# A minibinder against bacterial 2'-5' RNA ligase

The target was a bacterial 2'-5' RNA ligase.

Target sequence: MIKRCIMIFPHFESGHVIDEIREKYDPLAHHVRPHITLVFPFESNITSEMLKEHITNVLSEFKPFELVLSSITPSINFGRYLFLNVAKGSEEIIKIHRKLYSGILEEYYPRWLIGNKFMPHMTVGSFNDEDIFIKAINDTKHFYDSFKTIVNKVSVEIIDENEDSIIENDISF

Starting binder sequence: SNEEEVRRLYRVIAEVFGRLPRFDPNMVSPFEQHLDNRVAELQARGRLVGVEEIVEALEELFNPNDPVFLKLRAALRAAQ

Here is the predicted structure of the unmutated complex.
């Protein structure tokens, strides 16, 4: 069984700004690049070729689209996270997400997403300490930067025993 | 108060999620909405909400023997 995730790894001209924020606040900064999750971690015996064919078929229904990330907001009531929000491109991401969870991936749809609760985002911080979290909220609430790119690729990631990201395939559309 | 106990139990859940190496915060919003609804239902009937009520509500969101659910259940029960 191989543990995989499917995600967008957007490339931005000013992407180093995101890297600097994640270095301060995100424990995953050294394990995985900045990303937007499409299909959550799952373990399967699906082969690389089967998964590539499935994703290719799904993406044939879509065209490259603009992605804009802007504003950093905290999680509200549950957990201690900072999100860089999707200002443009959410509808396309949600449609791709839903279509990916068809066919060979249908059985891996998380029960906790039932009712169309998926929200595209990029996590830039995660905290175990409330006071550190509150300080980080205050430090990031005036963040003005906007990040624009075209999404034309979806990536399959293998998550290894050390929680490190290994890119198995990139599928362009 | 029971609201303080519910907040304490929510914090226990958040600590478990924070220890999962690849936890995605998209998991948080559905759990929060489901738990809030179940808590509100119980409180409307005059019932106090404790560990077992929260565990029962979480069980609805997971397949049987899901490792995340088992960790959540153990942590909640250890916290009373």

All structures and outcomes described here are computed predictions, plausible but untested by experiment.

## The interface edge near target Arg111 and Lys117

The first candidate carried Asn63Tyr, in a binder loop where asparagine had only grazed target Arg111. With it in place, the target was predicted to be engaged about as well as by the starting design, which remained the current lead. The tyrosine lay against target Tyr108, but binder Phe62 lost its backbone hydrogen bond to target Arg111, so gains and losses may have cancelled.

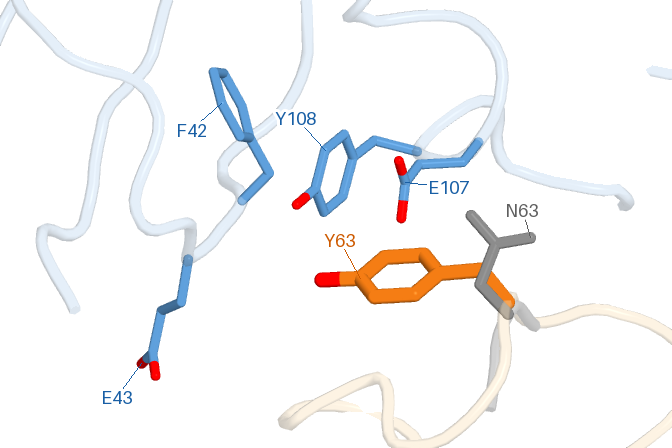
Asn63Tyr near target Glu43 and Tyr108, with the old binder laid onto the new pose, the old side chain gray, the new one orange and target residues blue. Throughout, dashed lines are the polar contacts of just the one model drawn; the description keeps to bonds found in a majority of the models.

Gln33Trp replaced a glutamine in the binder's second helix that had brushed target Lys117. The variant's predicted affinity probably stayed level with the current lead's. The indole rested on that lysine, but covering a flexible side chain apparently added little.

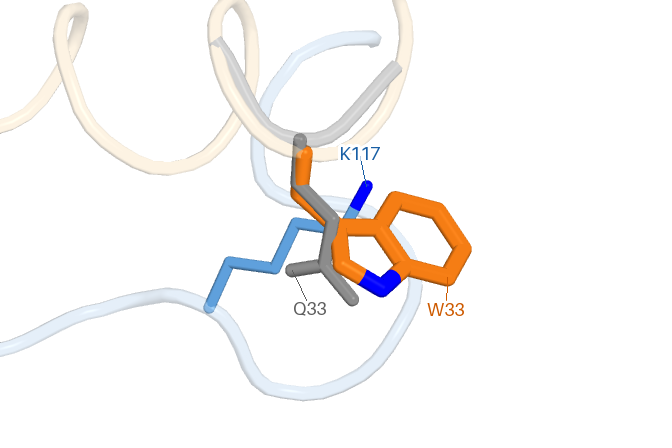
Gln33Trp beside target Lys117.

## The helical face around target Phe78 and Trp112

Phe31Met, also in the second helix, removed a ring that had touched target Phe78 and Trp112. Taken on its own, it appeared binding-neutral in the model and was set aside. Methionine retained only the Phe78 contact, suggesting that this position did not need to bridge both target rings.

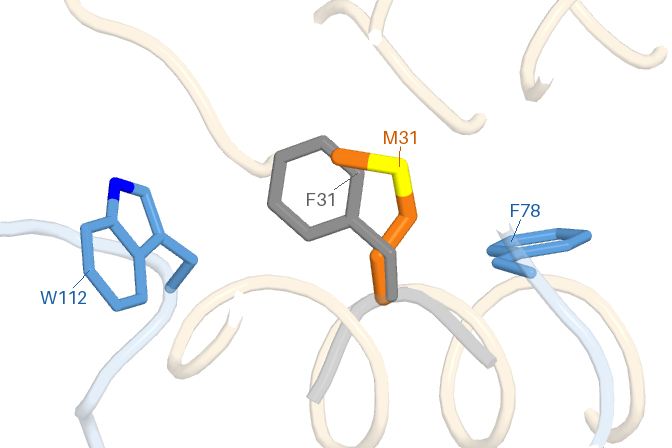
Phe31Met with target Phe78 and Trp112.

The next candidate cut back the same phenylalanine with Phe31Ala and added Gly18Arg in the first helix, where glycine had skimmed target Tyr81 and Asn128. With both in place, modelled engagement roughly matched the current lead's, and neither was kept. Alanine still touched target Phe78, while arginine met target Asn128 but approached the like charge of target Arg80. The ring again seemed dispensable, although the two effects could have offset each other.

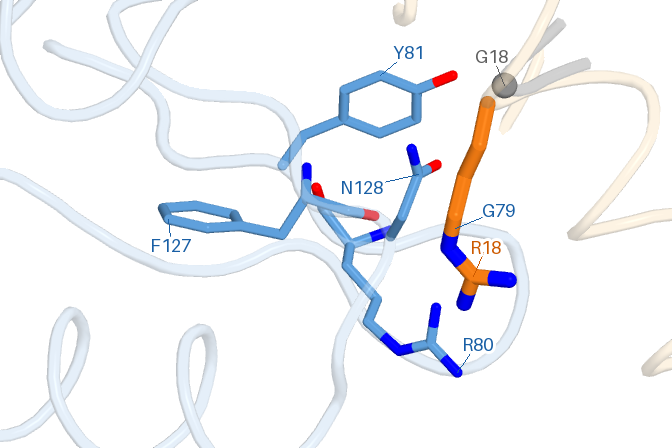
Gly18Arg near target Arg80, Tyr81 and Asn128.

Glu32Asn was paired with Leu61Asp. The second-helix glutamate had lain against target Asn77 and Phe78, hydrogen-bonding to the former and to the latter's backbone, while the third-helix leucine had scarcely reached target Arg111 and Trp112. The variant's predicted affinity probably sank below the current lead's. No reliable pose emerged, so contacts could not explain the decline or assign it to either substitution.

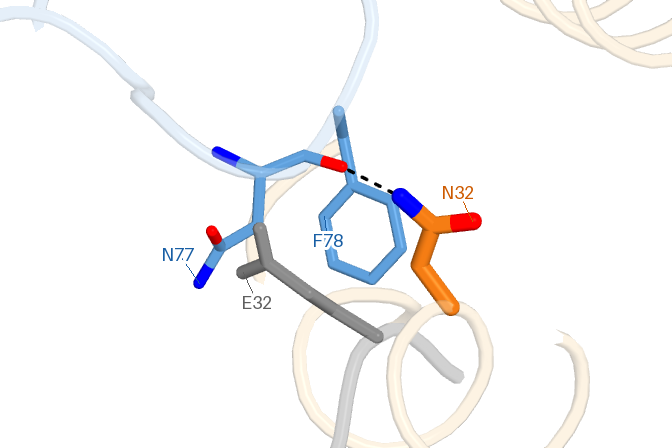
Glu32Asn with target Asn77 and Phe78.

Glu32Arg reversed the charge of that same glutamate beside target Asn77 and Phe78. By itself, it appeared to favor binding in the model, and this candidate became the current lead. Arginine hydrogen-bonded to the backbone of target Asn77 and stayed against Phe78, while binder Pro30 shifted from target Lys117 to Asn116. A long side chain tipped with hydrogen-bond donors plausibly suited an aromatic ring with carbonyl oxygens nearby.

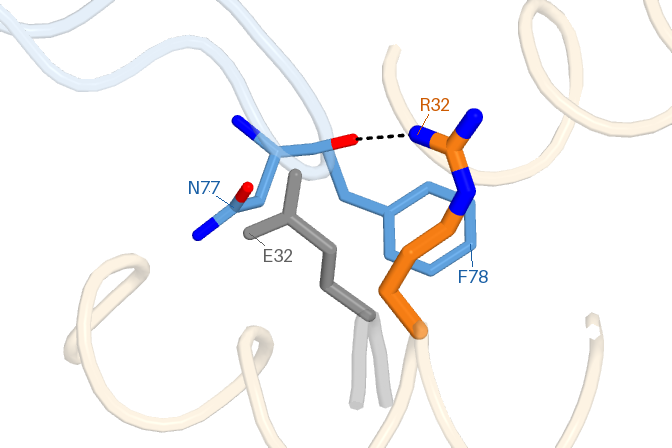
Glu32Arg with target Asn77 and Phe78.

Phe31Val then put a small branched residue where the ring had spanned target Phe78 and Trp112. With valine in place, the target was predicted to be engaged better than by the current lead, and the substitution was carried forward. Valine kept the Phe78 contact, and binder Asn26 and Pro30 now reached target Trp112. It may have let the helix settle closer while filling the space more suitably than methionine or alanine, though those had been tried before Glu32Arg.

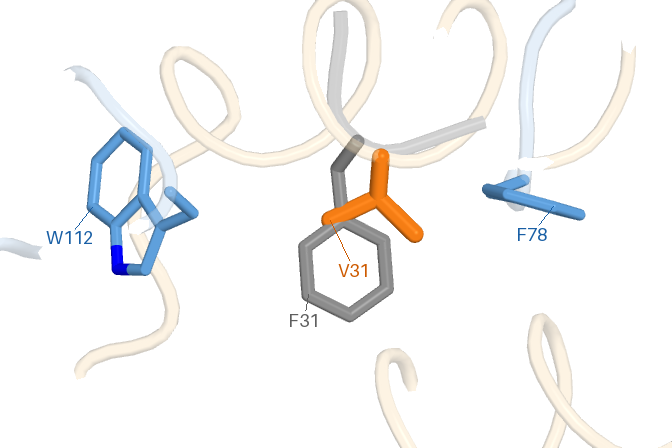
Phe31Val with target Phe78 and Trp112.

## The second helix along target Asn116 to His121

Pro30Gln replaced a second-helix proline that had rested on target Trp112 and Asn116. The variant's computed affinity probably remained level with the current lead's, and proline stayed. Glutamine preserved both contacts and added a hydrogen bond to target Asn116, which perhaps only repaid the cost of ordering a flexible side chain.

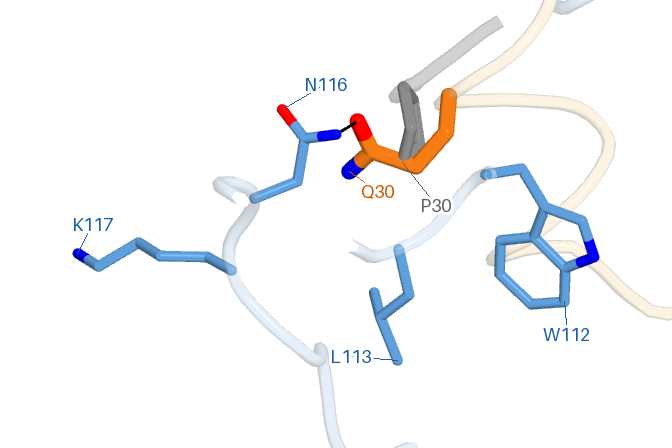
Pro30Gln near target Trp112 and Asn116.

Ser29Met came with Asn63Gly. The second-helix serine had made no lasting target contact, and the loop asparagine had only grazed target Arg111. Taken together, they appeared to favor binding in the model, and both entered the current lead. The new residues hardly touched the target, but binder Pro25 gained contact with target His121, and hydrogen bonds formed from binder Arg32 to target Asn77 and between the binder's Phe17 backbone and target Tyr81. Other contacts were lost, and the benefit, possibly an indirect repositioning, could not be credited to either substitution.

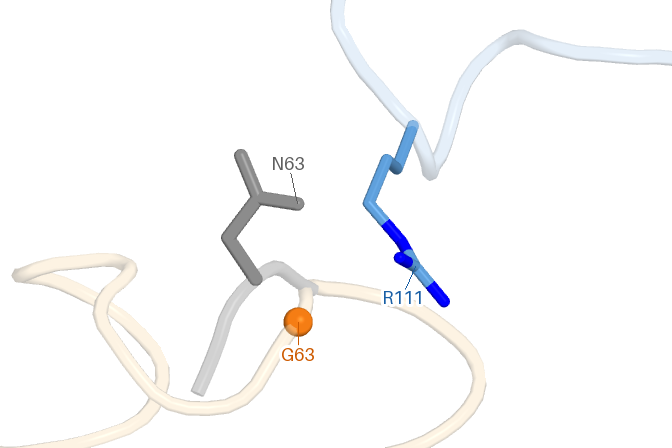
Asn63Gly beside target Arg111.

Pro25Gln and Pro30Ser exchanged two second-helix prolines, the first lying against target Phe83 and His121, the second against target Trp112 and Asn116. With both in place, predicted engagement surpassed the current lead's, and the pair was retained. Glutamine added target Tyr81 to the proline's partners, while serine hydrogen-bonded to target Asn116 and the backbone of target Trp112. These bonds, the glutamine's reach or the restored backbone amide hydrogens could each have contributed.

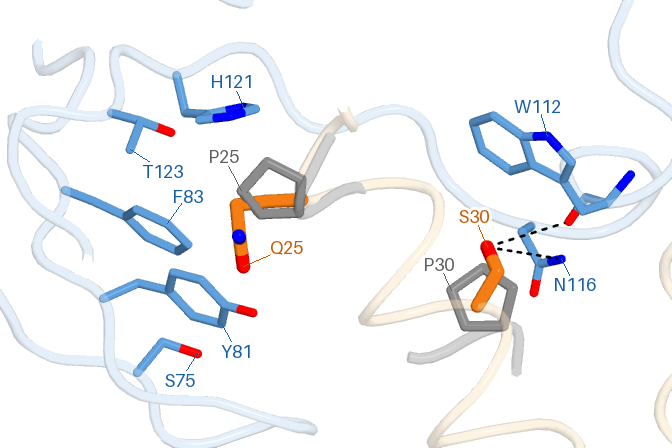
Pro25Gln and Pro30Ser among target Tyr81, Phe83, Trp112, Asn116 and His121.

Phe17Arg was combined with Asn26Tyr. The first-helix phenylalanine had leaned on target Phe78. The second-helix asparagine had nestled among target Phe40, Trp112, Phe118 and Met119, hydrogen-bonding to the Met119 backbone. The variant's predicted affinity probably fell far below the current lead's, and the model found no dependable pose. Tyrosine may have crowded an enclosed site, or arginine may have disrupted a nonpolar contact, but the two effects were not separated.

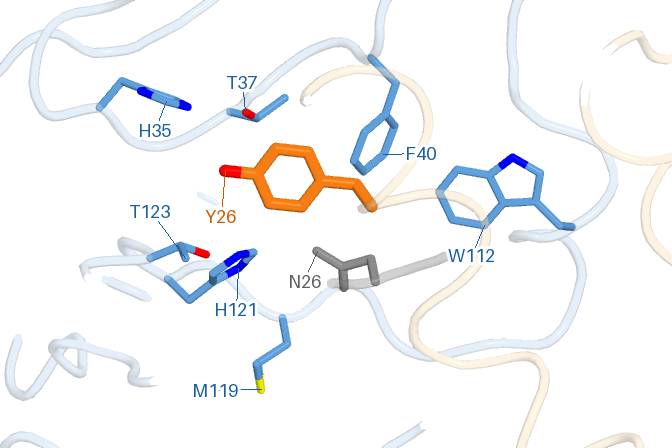
Asn26Tyr near target Phe40, Trp112 and Met119, with the variant laid onto the earlier design's pose.

Asn26Gln lengthened the same asparagine by one methylene within that largely aromatic pocket. Taken alone, it appeared binding-neutral in the model and was not adopted. Glutamine hydrogen-bonded to the backbones of target Lys117 and Met119, but binder Ser30 lost both its hydrogen bonds to the target. The longer amide seemed to trade one polar network for another.

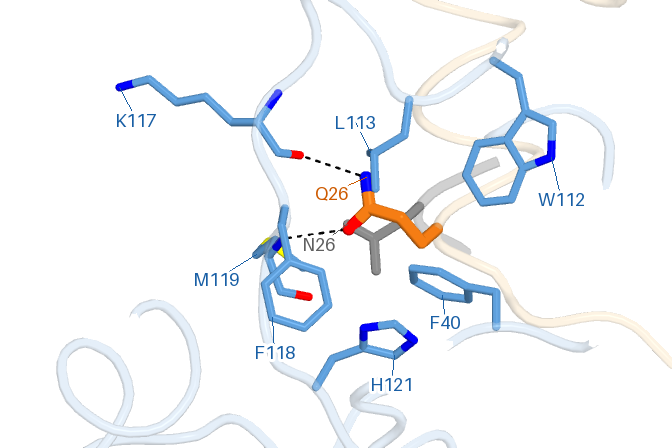
Asn26Gln among target Phe40, Trp112, Lys117 and Met119.

## The first helix against target Phe78

Phe17Trp and Arg32Lys altered two binder residues that had both touched target Phe78, the arginine also hydrogen-bonding to target Asn77. With these in place, the target was predicted to be engaged worse than by the current lead. Both new residues still met Phe78, but lysine touched Asn77 without the hydrogen bond. That loss or the indole's extra bulk may have been responsible.

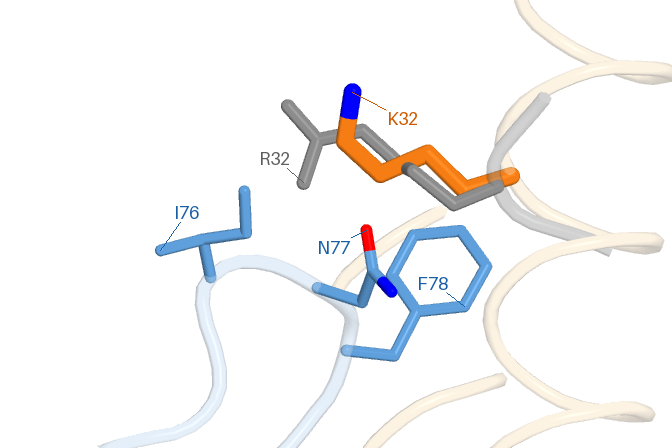
Arg32Lys with target Ile76, Asn77 and Phe78.

Tyr10Ile was paired with Glu59Leu. The first-helix tyrosine had rested on target Phe78, and the third-helix glutamate had brushed target Arg111. The variant's computed affinity probably dropped below the current lead's. Each replacement kept its partner, yet binder Gln25, Val28 and Met29 lost contact with target Tyr81, Asn77 and Met119, respectively. One or both substitutions may therefore have disturbed the seating of the second helix.

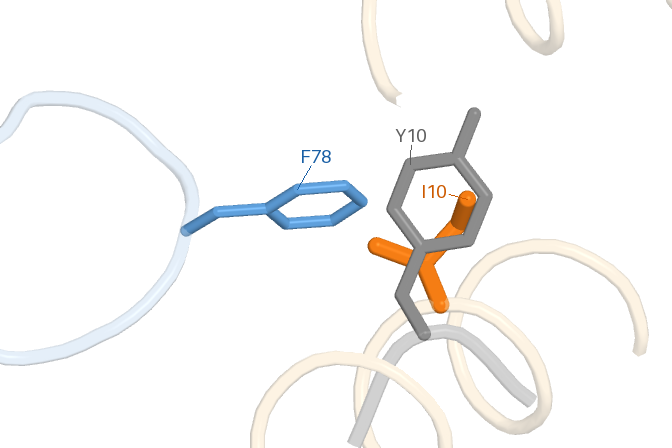
Tyr10Ile beside target Phe78.

## The binder loop at target Glu157

Arg22Lys changed a loop arginine that had formed a salt bridge with target Glu157, lain against target Ile159 and hydrogen-bonded to the backbone of target Glu163. On its own, it appeared to disfavor binding in the model, and arginine stayed. Lysine kept the salt bridge and the Ile159 contact and reached target Met7 and Pro41, but lost the backbone bond. Charge alone seemed insufficient, probably because arginine's branched guanidinium could serve two polar partners at once.

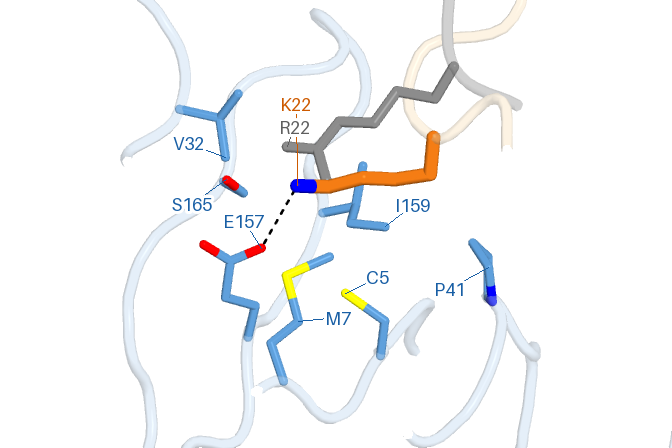
Arg22Lys among target Met7, Pro41, Glu157 and Ile159.

## The interface as a whole

The best design combined Pro25Gln, Ser29Met, Pro30Ser, Phe31Val, Glu32Arg and Asn63Gly. It was predicted to bind far better than the starting design, with a confidently modelled interface.

Final binder sequence: SNEEEVRRLYRVIAEVFGRLPRFDQNMVMSVRQHLDNRVAELQARGRLVGVEEIVEALEELFGPNDPVFLKLRAALRAAQ

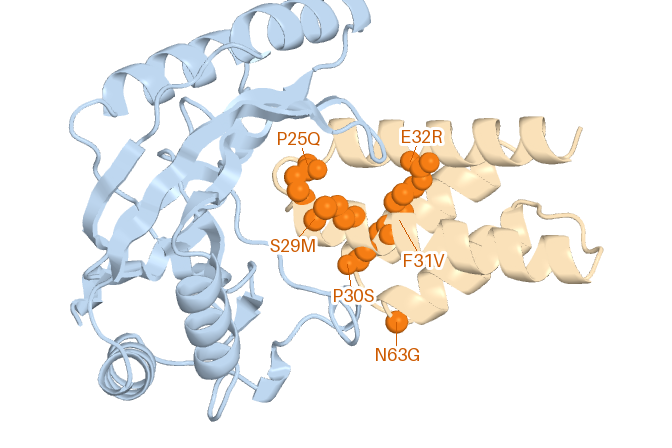
The final complex, with the target pale blue, the binder pale orange and side chains that differ from the start as orange spheres.

The predictions favored a binder that surrounded target Phe78 with aromatic and aliphatic side chains, supplied by Tyr10, Ile13, Ala14, Phe17, Val28 and a compact Val31. They favored arginine at binder position 32, beside target Asn77, and at position 22, between target Glu157 and the Glu163 backbone. An amide of either length suited binder position 26, against the backbone of target Met119, while binder Met27, Leu61 and Phe62 gave target Trp112 nonpolar cover. The binder's polar Gln25 and Ser30 were supported only as a pair, as were Met29 and Gly63.

The predictions argued against lysine at binder position 22 and against the pairs Glu32Asn with Leu61Asp, Phe17Trp with Arg32Lys, Tyr10Ile with Glu59Leu and, most strongly, Phe17Arg with Asn26Tyr. Large aromatic rings at the binder's peripheral positions 33 and 63 brought no expected gain in binding.